Nanobody substitutions against a bacterial MoaD/ThiS family protein

The target was a bacterial protein of the MoaD/ThiS family, a group of small sulfur carriers with a ubiquitin-like fold. Its binding site lay across a beta sheet and extended onto neighbouring loops and a helix.

The target sequence: MPTVKFTYALKRHFPGIKDTPARGSTLADILREMDANYPGVKSYILDEQGNLRKHVNIFIDGTMINDRVRLSDPFSENSEIYIMQALSGG

The starting binder, a nanobody of 122 residues: EVQLVESGGGLVQPGGSLTLSCAASGFISSDDHLAWYRQAPGKKRELVAGIIEGGKPIYMDSVKGRFTISRDNAKNSVYLQMNSLRAEDTAVYYCARNDIDGAEFSPDMQSWGQGTLVTVSS

This is the structural model for those sequences.
Amino acid sequence: MPTVKFTYALKRHFPGIKDTPARGSTLADILREMDANYPGVKSYILDEQGNLRKHVNIFIDGTMINDRVRLSDPFSENSEIYIMQALSGG
Amino acid sequence: EVQLVESGGGLVQPGGSLTLSCAASGFISSDDHLAWYRQAPGKKRELVAGIIEGGKPIYMDSVKGRFTISRDNAKNSVYLQMNSLRAEDTAVYYCARNDIDGAEFSPDMQSWGQGTLVTVSS
């Protein structure tokens, strides 16, 4: 399972969220599994249409994803998926 | 307030290399979010590479494998090594910083340098 990691700015918004392995063949599946464990995290990351919100960036193995709409960027079982805040909070 | 000063820009041929430097006017924490952005004429400023807490580097897909971001805490400096340069890398390059409480990589970073011009042309 890939490991999902949250940078400090996002962890501050979700106290108690931890870096964790997650199941899924797509980023959308990964986020659905994460939301089961941390209710509300999916809606913070994605809008109601499933698009990545403007204030969030996702990096797979150190590279920013290209598809913010379909979340189709590939990853492997050894991948690190970083979810971080892209815009100043406020 | 941290002030940032870039240097190292210039004219280079395609396939060439440059090293950009960014000196900070004061202590930057090892957990600060540090980044290089670039702005080509007529385009929005875009993230190129960054360092997040713990020193983890991240890159835009278009530069991964060609560019390397690094920092030297003793010199209070951030570097961008640019190899295999292409015409599309032509831009003004900006160093940027947020403290750990700020967004990692935002168009509204807390501190920005003045920019250094990189021109890739034959």

All structures and effects on binding described here were predicted by computer, and none was measured at the bench. Numbering runs sequentially along each chain and follows no antibody scheme.

The target's sheet presented Phe59, Tyr82 and Met84, flanked by the loop from Asp61 to Asn66, the stretch from Thr7 to Arg12, and the tail beyond Gln85. The nanobody met this surface with CDR2, CDR3 and a few framework residues. Each mutant was made from, and compared with, the best design at that point, called the parent sequence.

The first mutant changed Ile52 to Leu in CDR2, where isoleucine rested against target Tyr82 and Met84. It was inferior by the score and was dropped. No reliable pose emerged, so its contacts could not be read. Since the two side chains are equal in size, the shape of isoleucine may have mattered.

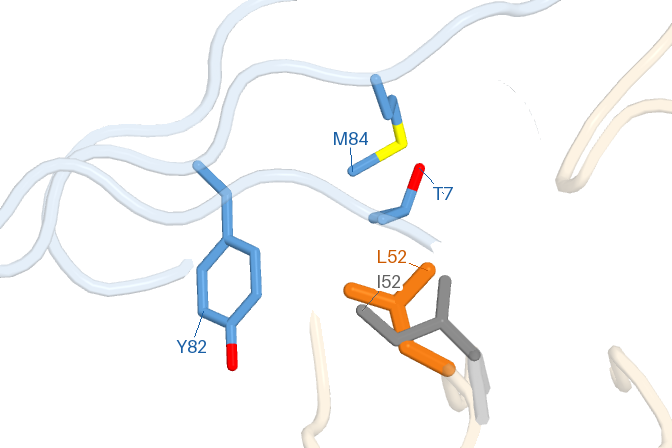
Binder Ile52 to Leu near target Thr7, Tyr82 and Met84, with the old side chain gray, the new one orange and the target residues blue. These views use one predicted model apiece and draw its polar contacts as dashes; the description keeps to bonds found in a majority of the models.

Next came Tyr59 to Asn, at a CDR2 position whose backbone hydrogen bonded to the backbones of target Gly62 and Met64. By the score, this mutant was inferior to the parent sequence. It could not be placed on the target with confidence, which suggested that the side chain mattered even where the contacts ran through the main chain.

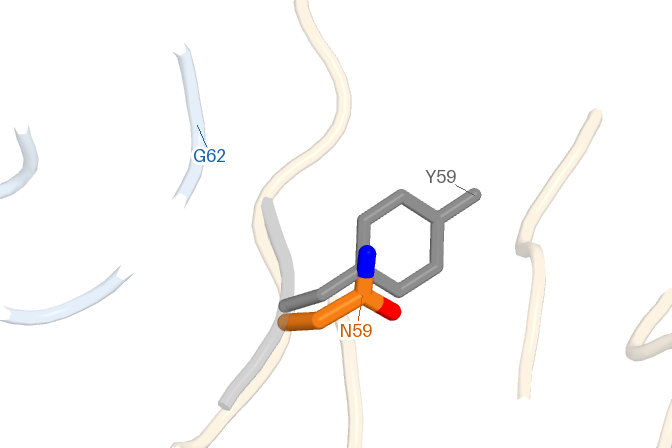
Binder Tyr59 to Asn beside target Gly62.

In CDR3, Ile100 to Trp replaced a side chain that leaned on target Tyr8. The score marked the mutant as inferior, and its binding mode was uncertain. The large indole may have been hard to accommodate in this version of the loop.

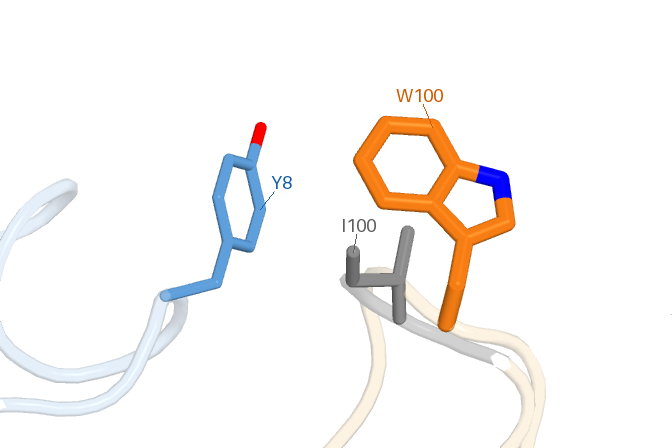
Binder Ile100 to Trp beside target Tyr8.

Ile100 to Tyr put a phenol at the same contact with target Tyr8. This too was inferior by the score, and isoleucine stayed. There was no trustworthy pose to explain why, though tyrosine shares with tryptophan a bulky ring bearing a polar group.

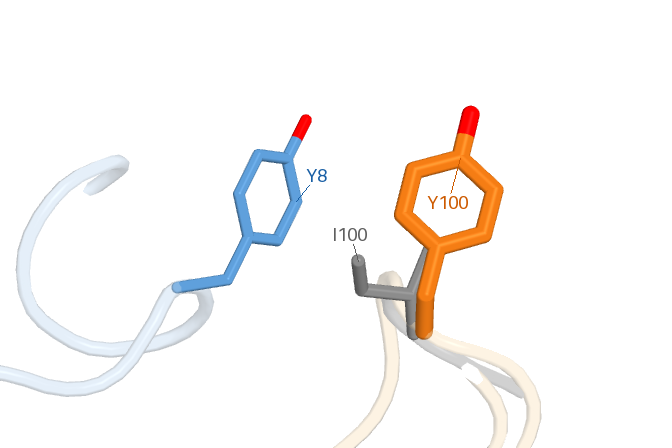
Binder Ile100 to Tyr, laid onto the earlier design's pose, beside target Tyr8.

Tyr59 to Arg returned to the CDR2 residue paired with the backbones of target Gly62 and Met64. The mutant was superior by the score and became the parent sequence. Arginine kept that pairing, added hydrogen bonds to the backbones of target Asp61 and Gly62, and lay against Gly62 and Thr63. Meanwhile binder Lys64 lost its hydrogen bonds to that loop, and binder Glu53 its packing against target Tyr8. The likely advantage was the guanidinium group, which can donate to several exposed carbonyls at once.

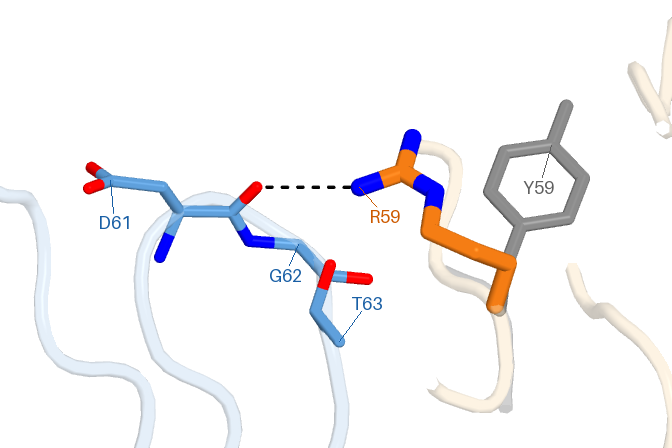
Binder Tyr59 to Arg at target Asp61, Gly62 and Thr63.

Arg59 to Ser exchanged that long side chain, with its contacts from target Asp61 to Thr63, for a short hydroxyl. The result was far inferior by the score, and no dependable complex was predicted. Serine presumably could not reach the groups that arginine had engaged.

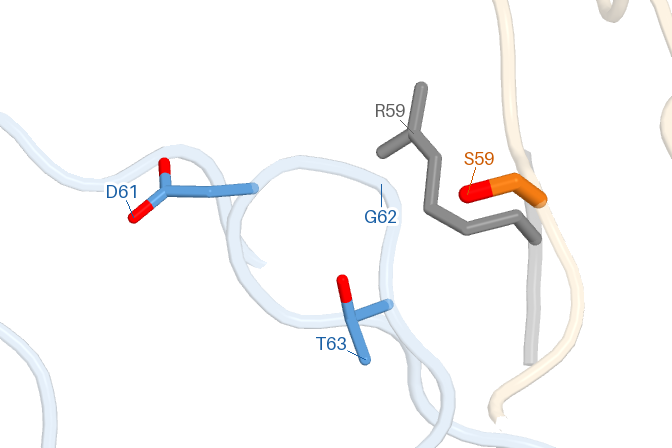
Binder Arg59 to Ser at target Asp61, Gly62 and Thr63.

Arg59 to Lys put an amine in place of the guanidinium at the same target loop. It proved inferior by the score. Only the main-chain bonds to target Gly62 and Met64 survived, so length and positive charge were apparently not enough without arginine's arrangement of donors.

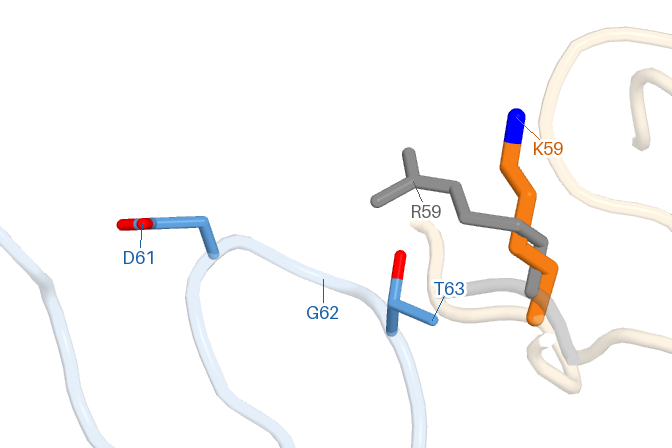
Binder Arg59 to Lys at target Asp61, Gly62 and Thr63.

Arg59 to Gly removed the side chain that lay along target Gly62 and Thr63. The mutant was inferior by the score, leaving arginine in place. The backbone pairing held, but arginine's extra contacts vanished and binder Met60 came away from target Met64. Those losses probably accounted for the decline, though they did not explain why glycine fared better than serine.

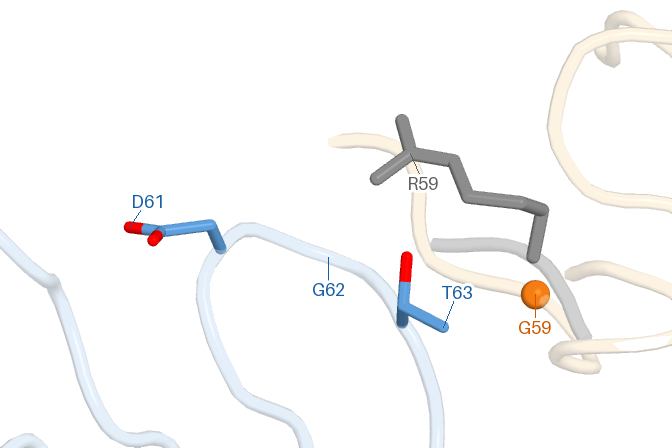
Binder Arg59 to Gly at target Asp61, Gly62 and Thr63.

A double mutant combined Ile58 to Val in CDR2 with Gly102 to Arg in CDR3. The isoleucine had touched target Phe59 and Gly62, while the glycine had no consistent partner. The pair was superior by the score, and both substitutions were carried forward. Valine kept the same partners, arginine only grazed target Ala9 and Ser88, and binder Phe105 gained contact with target Phe59. The smaller valine may have made room for the two rings to meet, but neither substitution was tested alone, so the credit could not be assigned.

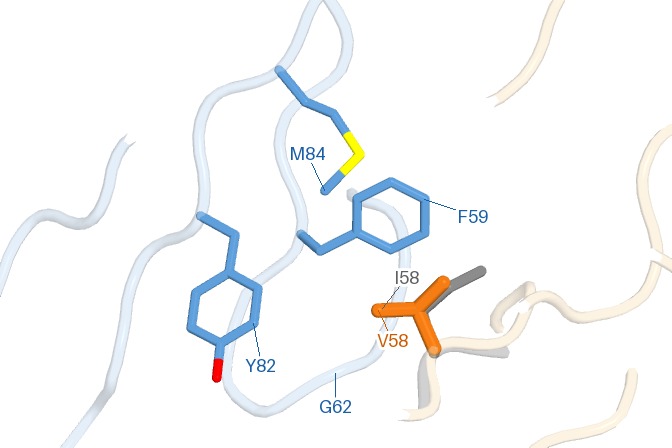
Binder Ile58 to Val among target Phe59, Gly62, Tyr82 and Met84.

Ile52 to Gln and Glu53 to Leu were made together in CDR2. Ile52 had covered target Tyr82 and Met84, and Glu53 had touched target Thr7 and hydrogen bonded to the backbone of Tyr8. By the score the mutant was far inferior, and it lacked a reliable pose. Putting an amide on a hydrophobic patch, removing a hydrogen bond acceptor, or both could have been responsible.

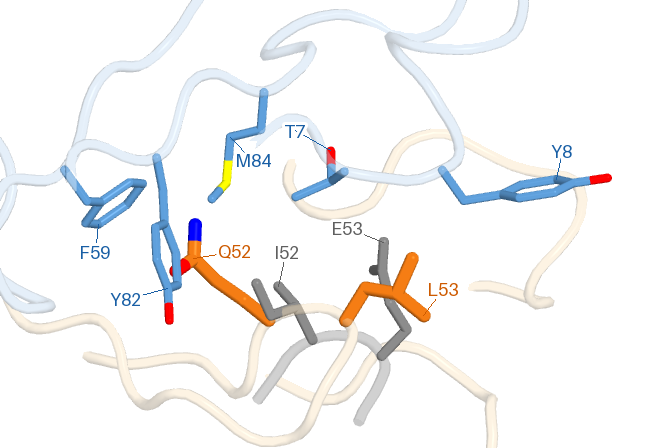
Binder Ile52 to Gln and Glu53 to Leu, laid onto the earlier design's pose, near target Thr7, Tyr8, Phe59, Tyr82 and Met84.

Arg59 to Tyr restored the starting residue where arginine bonded to the backbones of target Asp61 and Gly62. This was far inferior to the parent sequence by the score. The main-chain pairing remained and binder Lys64 regained its bond to the backbone of target Asp61, but arginine's additional contacts were gone. Binder Met60 and Phe105 also parted from target Met64 and Phe59, respectively, suggesting that the effect spread into the hydrophobic packing.

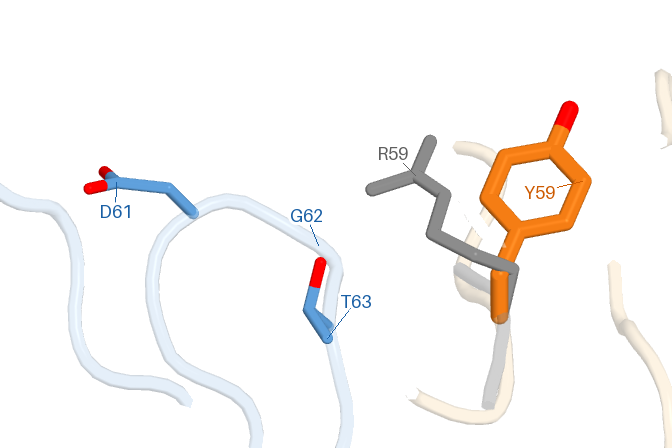
Binder Arg59 to Tyr at target Asp61, Gly62 and Thr63.

Another mutant joined Arg59 to Glu with Phe105 to Ala. The arginine had held the target loop around Gly62, and the CDR3 phenylalanine had sat on target Phe59 and Met84. The combination came out far inferior by the score, with no convincing placement on the target. A carboxylate would be expected to repel backbone carbonyls, and alanine to leave hydrophobic surface uncovered, but the two effects could not be separated.

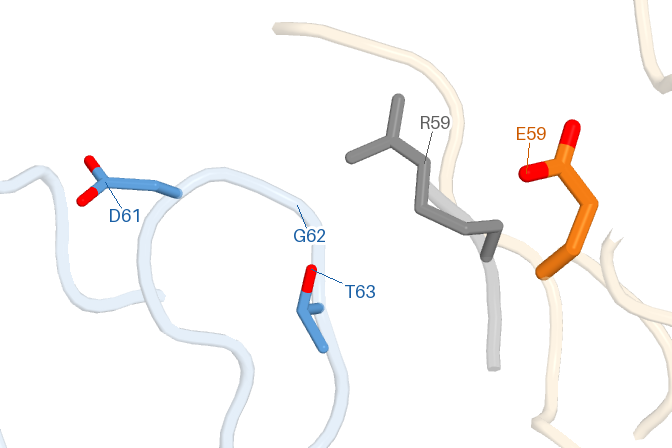
Binder Arg59 to Glu at target Asp61, Gly62 and Thr63.

Lys56 to Tyr altered a CDR2 residue that rested on target Tyr82, close to target Lys5. The score placed this mutant as superior, and it became the parent sequence. Tyrosine kept the contact with Tyr82 and formed a hydrogen bond to target Glu80. It probably helped both by adding that bond and by removing a repulsion between two positive charges.

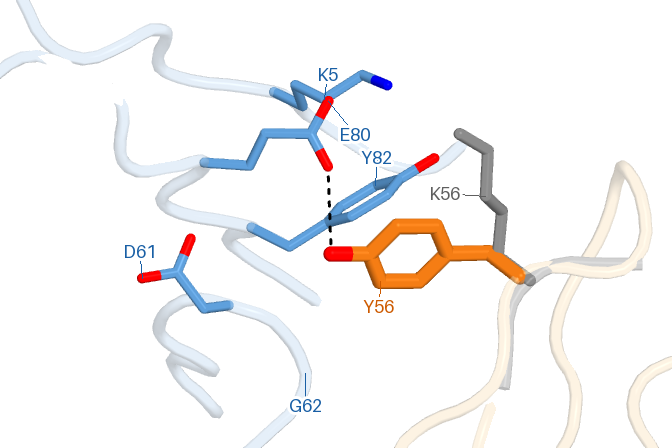
Binder Lys56 to Tyr near target Lys5, Glu80 and Tyr82.

Val58 to Ile was then paired with Ile100 to Glu, at residues that had contacted target Phe59 and Gly62, and target Tyr8, respectively. The mutant was inferior by the score and was set aside. Ile58 kept valine's partners, but Glu100 scarcely reached Tyr8, binder Asp101 lost its contact with that ring, and binder Phe105 left target Phe59. Crowding at position 58 and poorer cover of Tyr8 by a charged residue were both plausible causes.

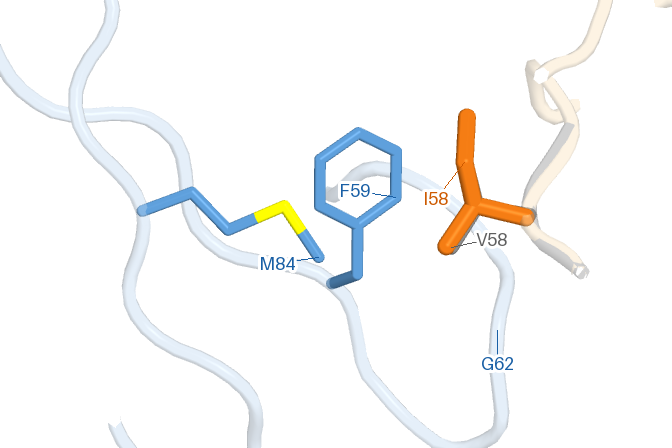
Binder Val58 to Ile near target Phe59, Gly62 and Met84.

Arg59 to Tyr was tried with Tyr56 now present, again replacing the side chain that ran along target Asp61 to Thr63. By the score it was inferior. Tyrosine made only the backbone pairing, binder Lys64 traded its packing against target Thr63 for hydrogen bonds to Thr63 and the backbone of Asp61, and binder Glu53 lost its packing against target Tyr8. The lysine's bonds apparently did not make up for those of arginine.

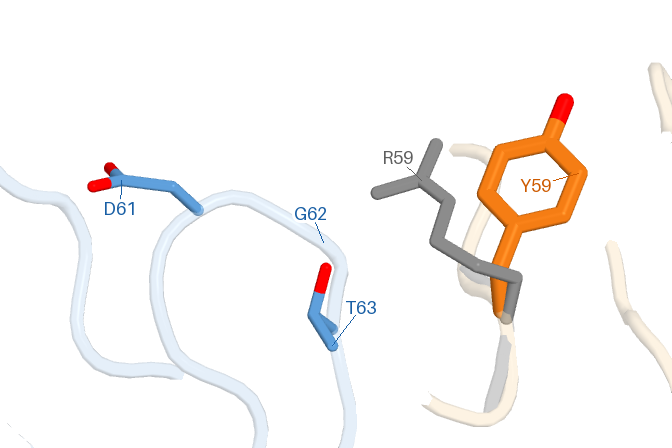
Binder Arg59 to Tyr beside target Asp61, Gly62 and Thr63.

Arg59 to Gly was also repeated in this parent sequence, at the same contact with target Asp61 to Thr63. The mutant was inferior by the score. The main-chain pairing persisted, and new hydrogen bonds ran from binder Tyr56 to the backbone of target Gly62 and from the backbone of binder Ala103 to target Ser88. The missing arginine contacts seemed to outweigh these gains.

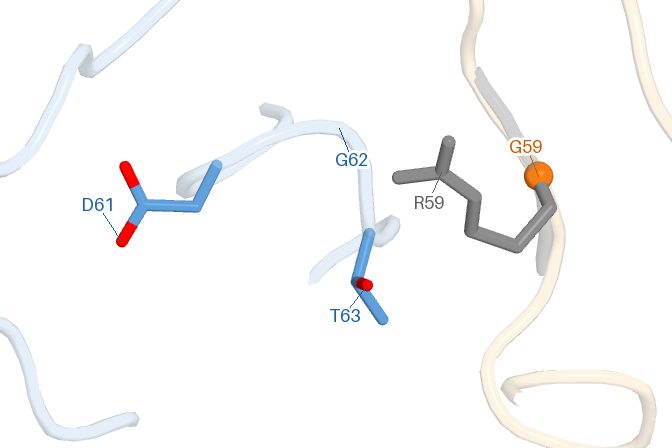
Binder Arg59 to Gly beside target Asp61, Gly62 and Thr63.

Ile100 to Phe placed a plain aromatic ring where isoleucine met target Tyr8. The mutant was about level with the parent sequence by the score, so isoleucine was retained. Phenylalanine also lay against Tyr8, and binder Tyr56 picked up contact with target Gly62. One nonpolar side chain seemed to serve as well as the other. Tryptophan and tyrosine had been tried in the starting design, so their poorer showing could have reflected either their polar groups or that different background.

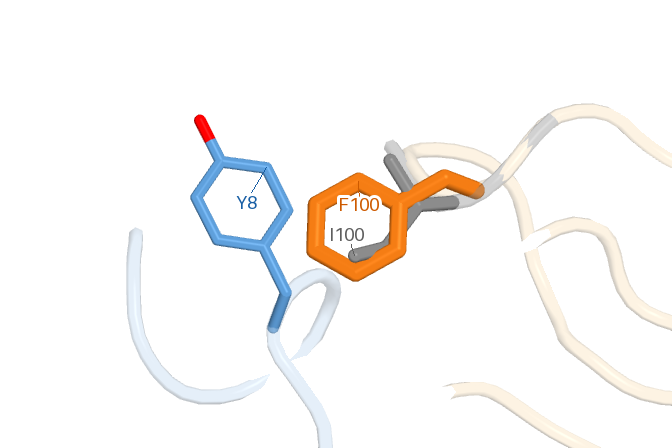
Binder Ile100 to Phe beside target Tyr8.

Arg59 to Tyr was combined with Glu104 to Asp. Arginine had engaged the target loop around Gly62, while the CDR3 glutamate had hydrogen bonded to target Thr7 and the backbone of Gln85 and had touched Thr7 and Met84. This mutant was inferior by the score and was not kept. Aspartate preserved glutamate's contacts and added packing against Gln85, whereas tyrosine retained only the backbone pairing. Binder Tyr56 and Lys64 gained bonds to the loop's backbone, but binder Glu53, Lys64 and Phe105 lost packing against target Tyr8, Thr63 and Phe59, respectively. Arg59 to Tyr alone had already been inferior, so the effect of aspartate remained unclear.

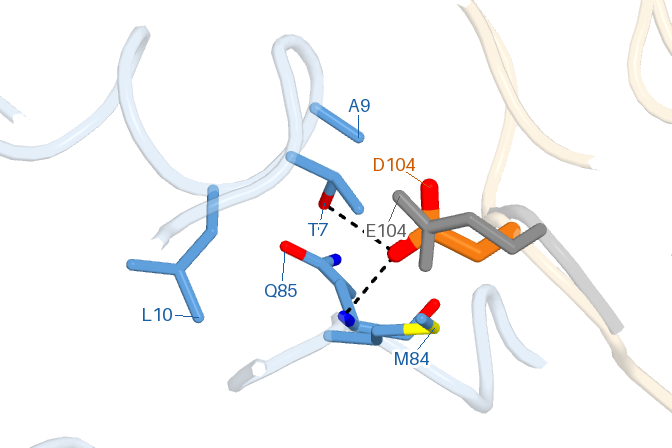
Binder Glu104 to Asp near target Thr7, Ala9, Leu10, Met84 and Gln85.

The best design carried Lys56 to Tyr, Ile58 to Val, Tyr59 to Arg and Gly102 to Arg. It was far superior to the starting design by the score, and its interface was predicted with moderate confidence.

Its sequence: EVQLVESGGGLVQPGGSLTLSCAASGFISSDDHLAWYRQAPGKKRELVAGIIEGGYPVRMDSVKGRFTISRDNAKNSVYLQMNSLRAEDTAVYYCARNDIDRAEFSPDMQSWGQGTLVTVSS

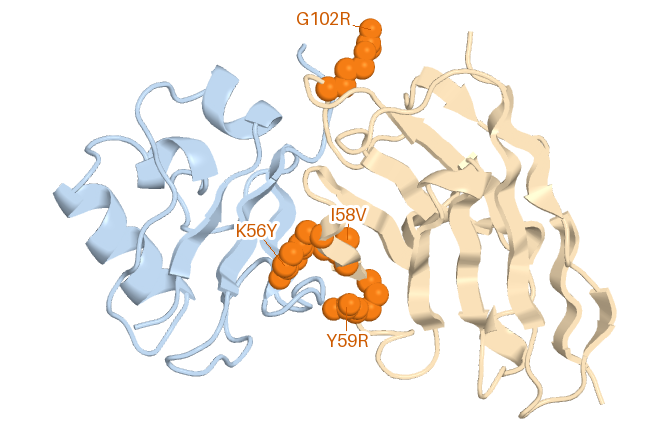
The whole final complex, with the target pale blue, the binder pale orange and the side chains that differ from the start as orange spheres.

Overall, the predictions favored a binder that covered the target's hydrophobic sheet and hydrogen bonded to the exposed backbone around it. The clearest preference was for arginine at binder position 59, pairing with target Gly62 and Met64 through its main chain while making further bonds to the backbones of Asp61 and Gly62. Tyrosine was preferred to lysine at binder position 56, near target Lys5 and Glu80. The binder's nonpolar Ile52, Val58 and Phe105 covered the patch formed by target Phe59, Tyr82 and Met84, although Val58 was favored only as a pair with Arg102. Isoleucine or phenylalanine at binder position 100 suited target Tyr8. The acidic binder residues Glu53 and Glu104 supplied modelled hydrogen bonds around target Thr7, Tyr8 and Gln85, though neither was varied alone. The predictions argued against replacing Arg59, even with lysine, against leucine at position 52, and, at least in the starting design, against tryptophan or tyrosine at position 100. Less certainly, since the evidence came from double mutants, they also disfavored polar or very small residues at the hydrophobic contacts.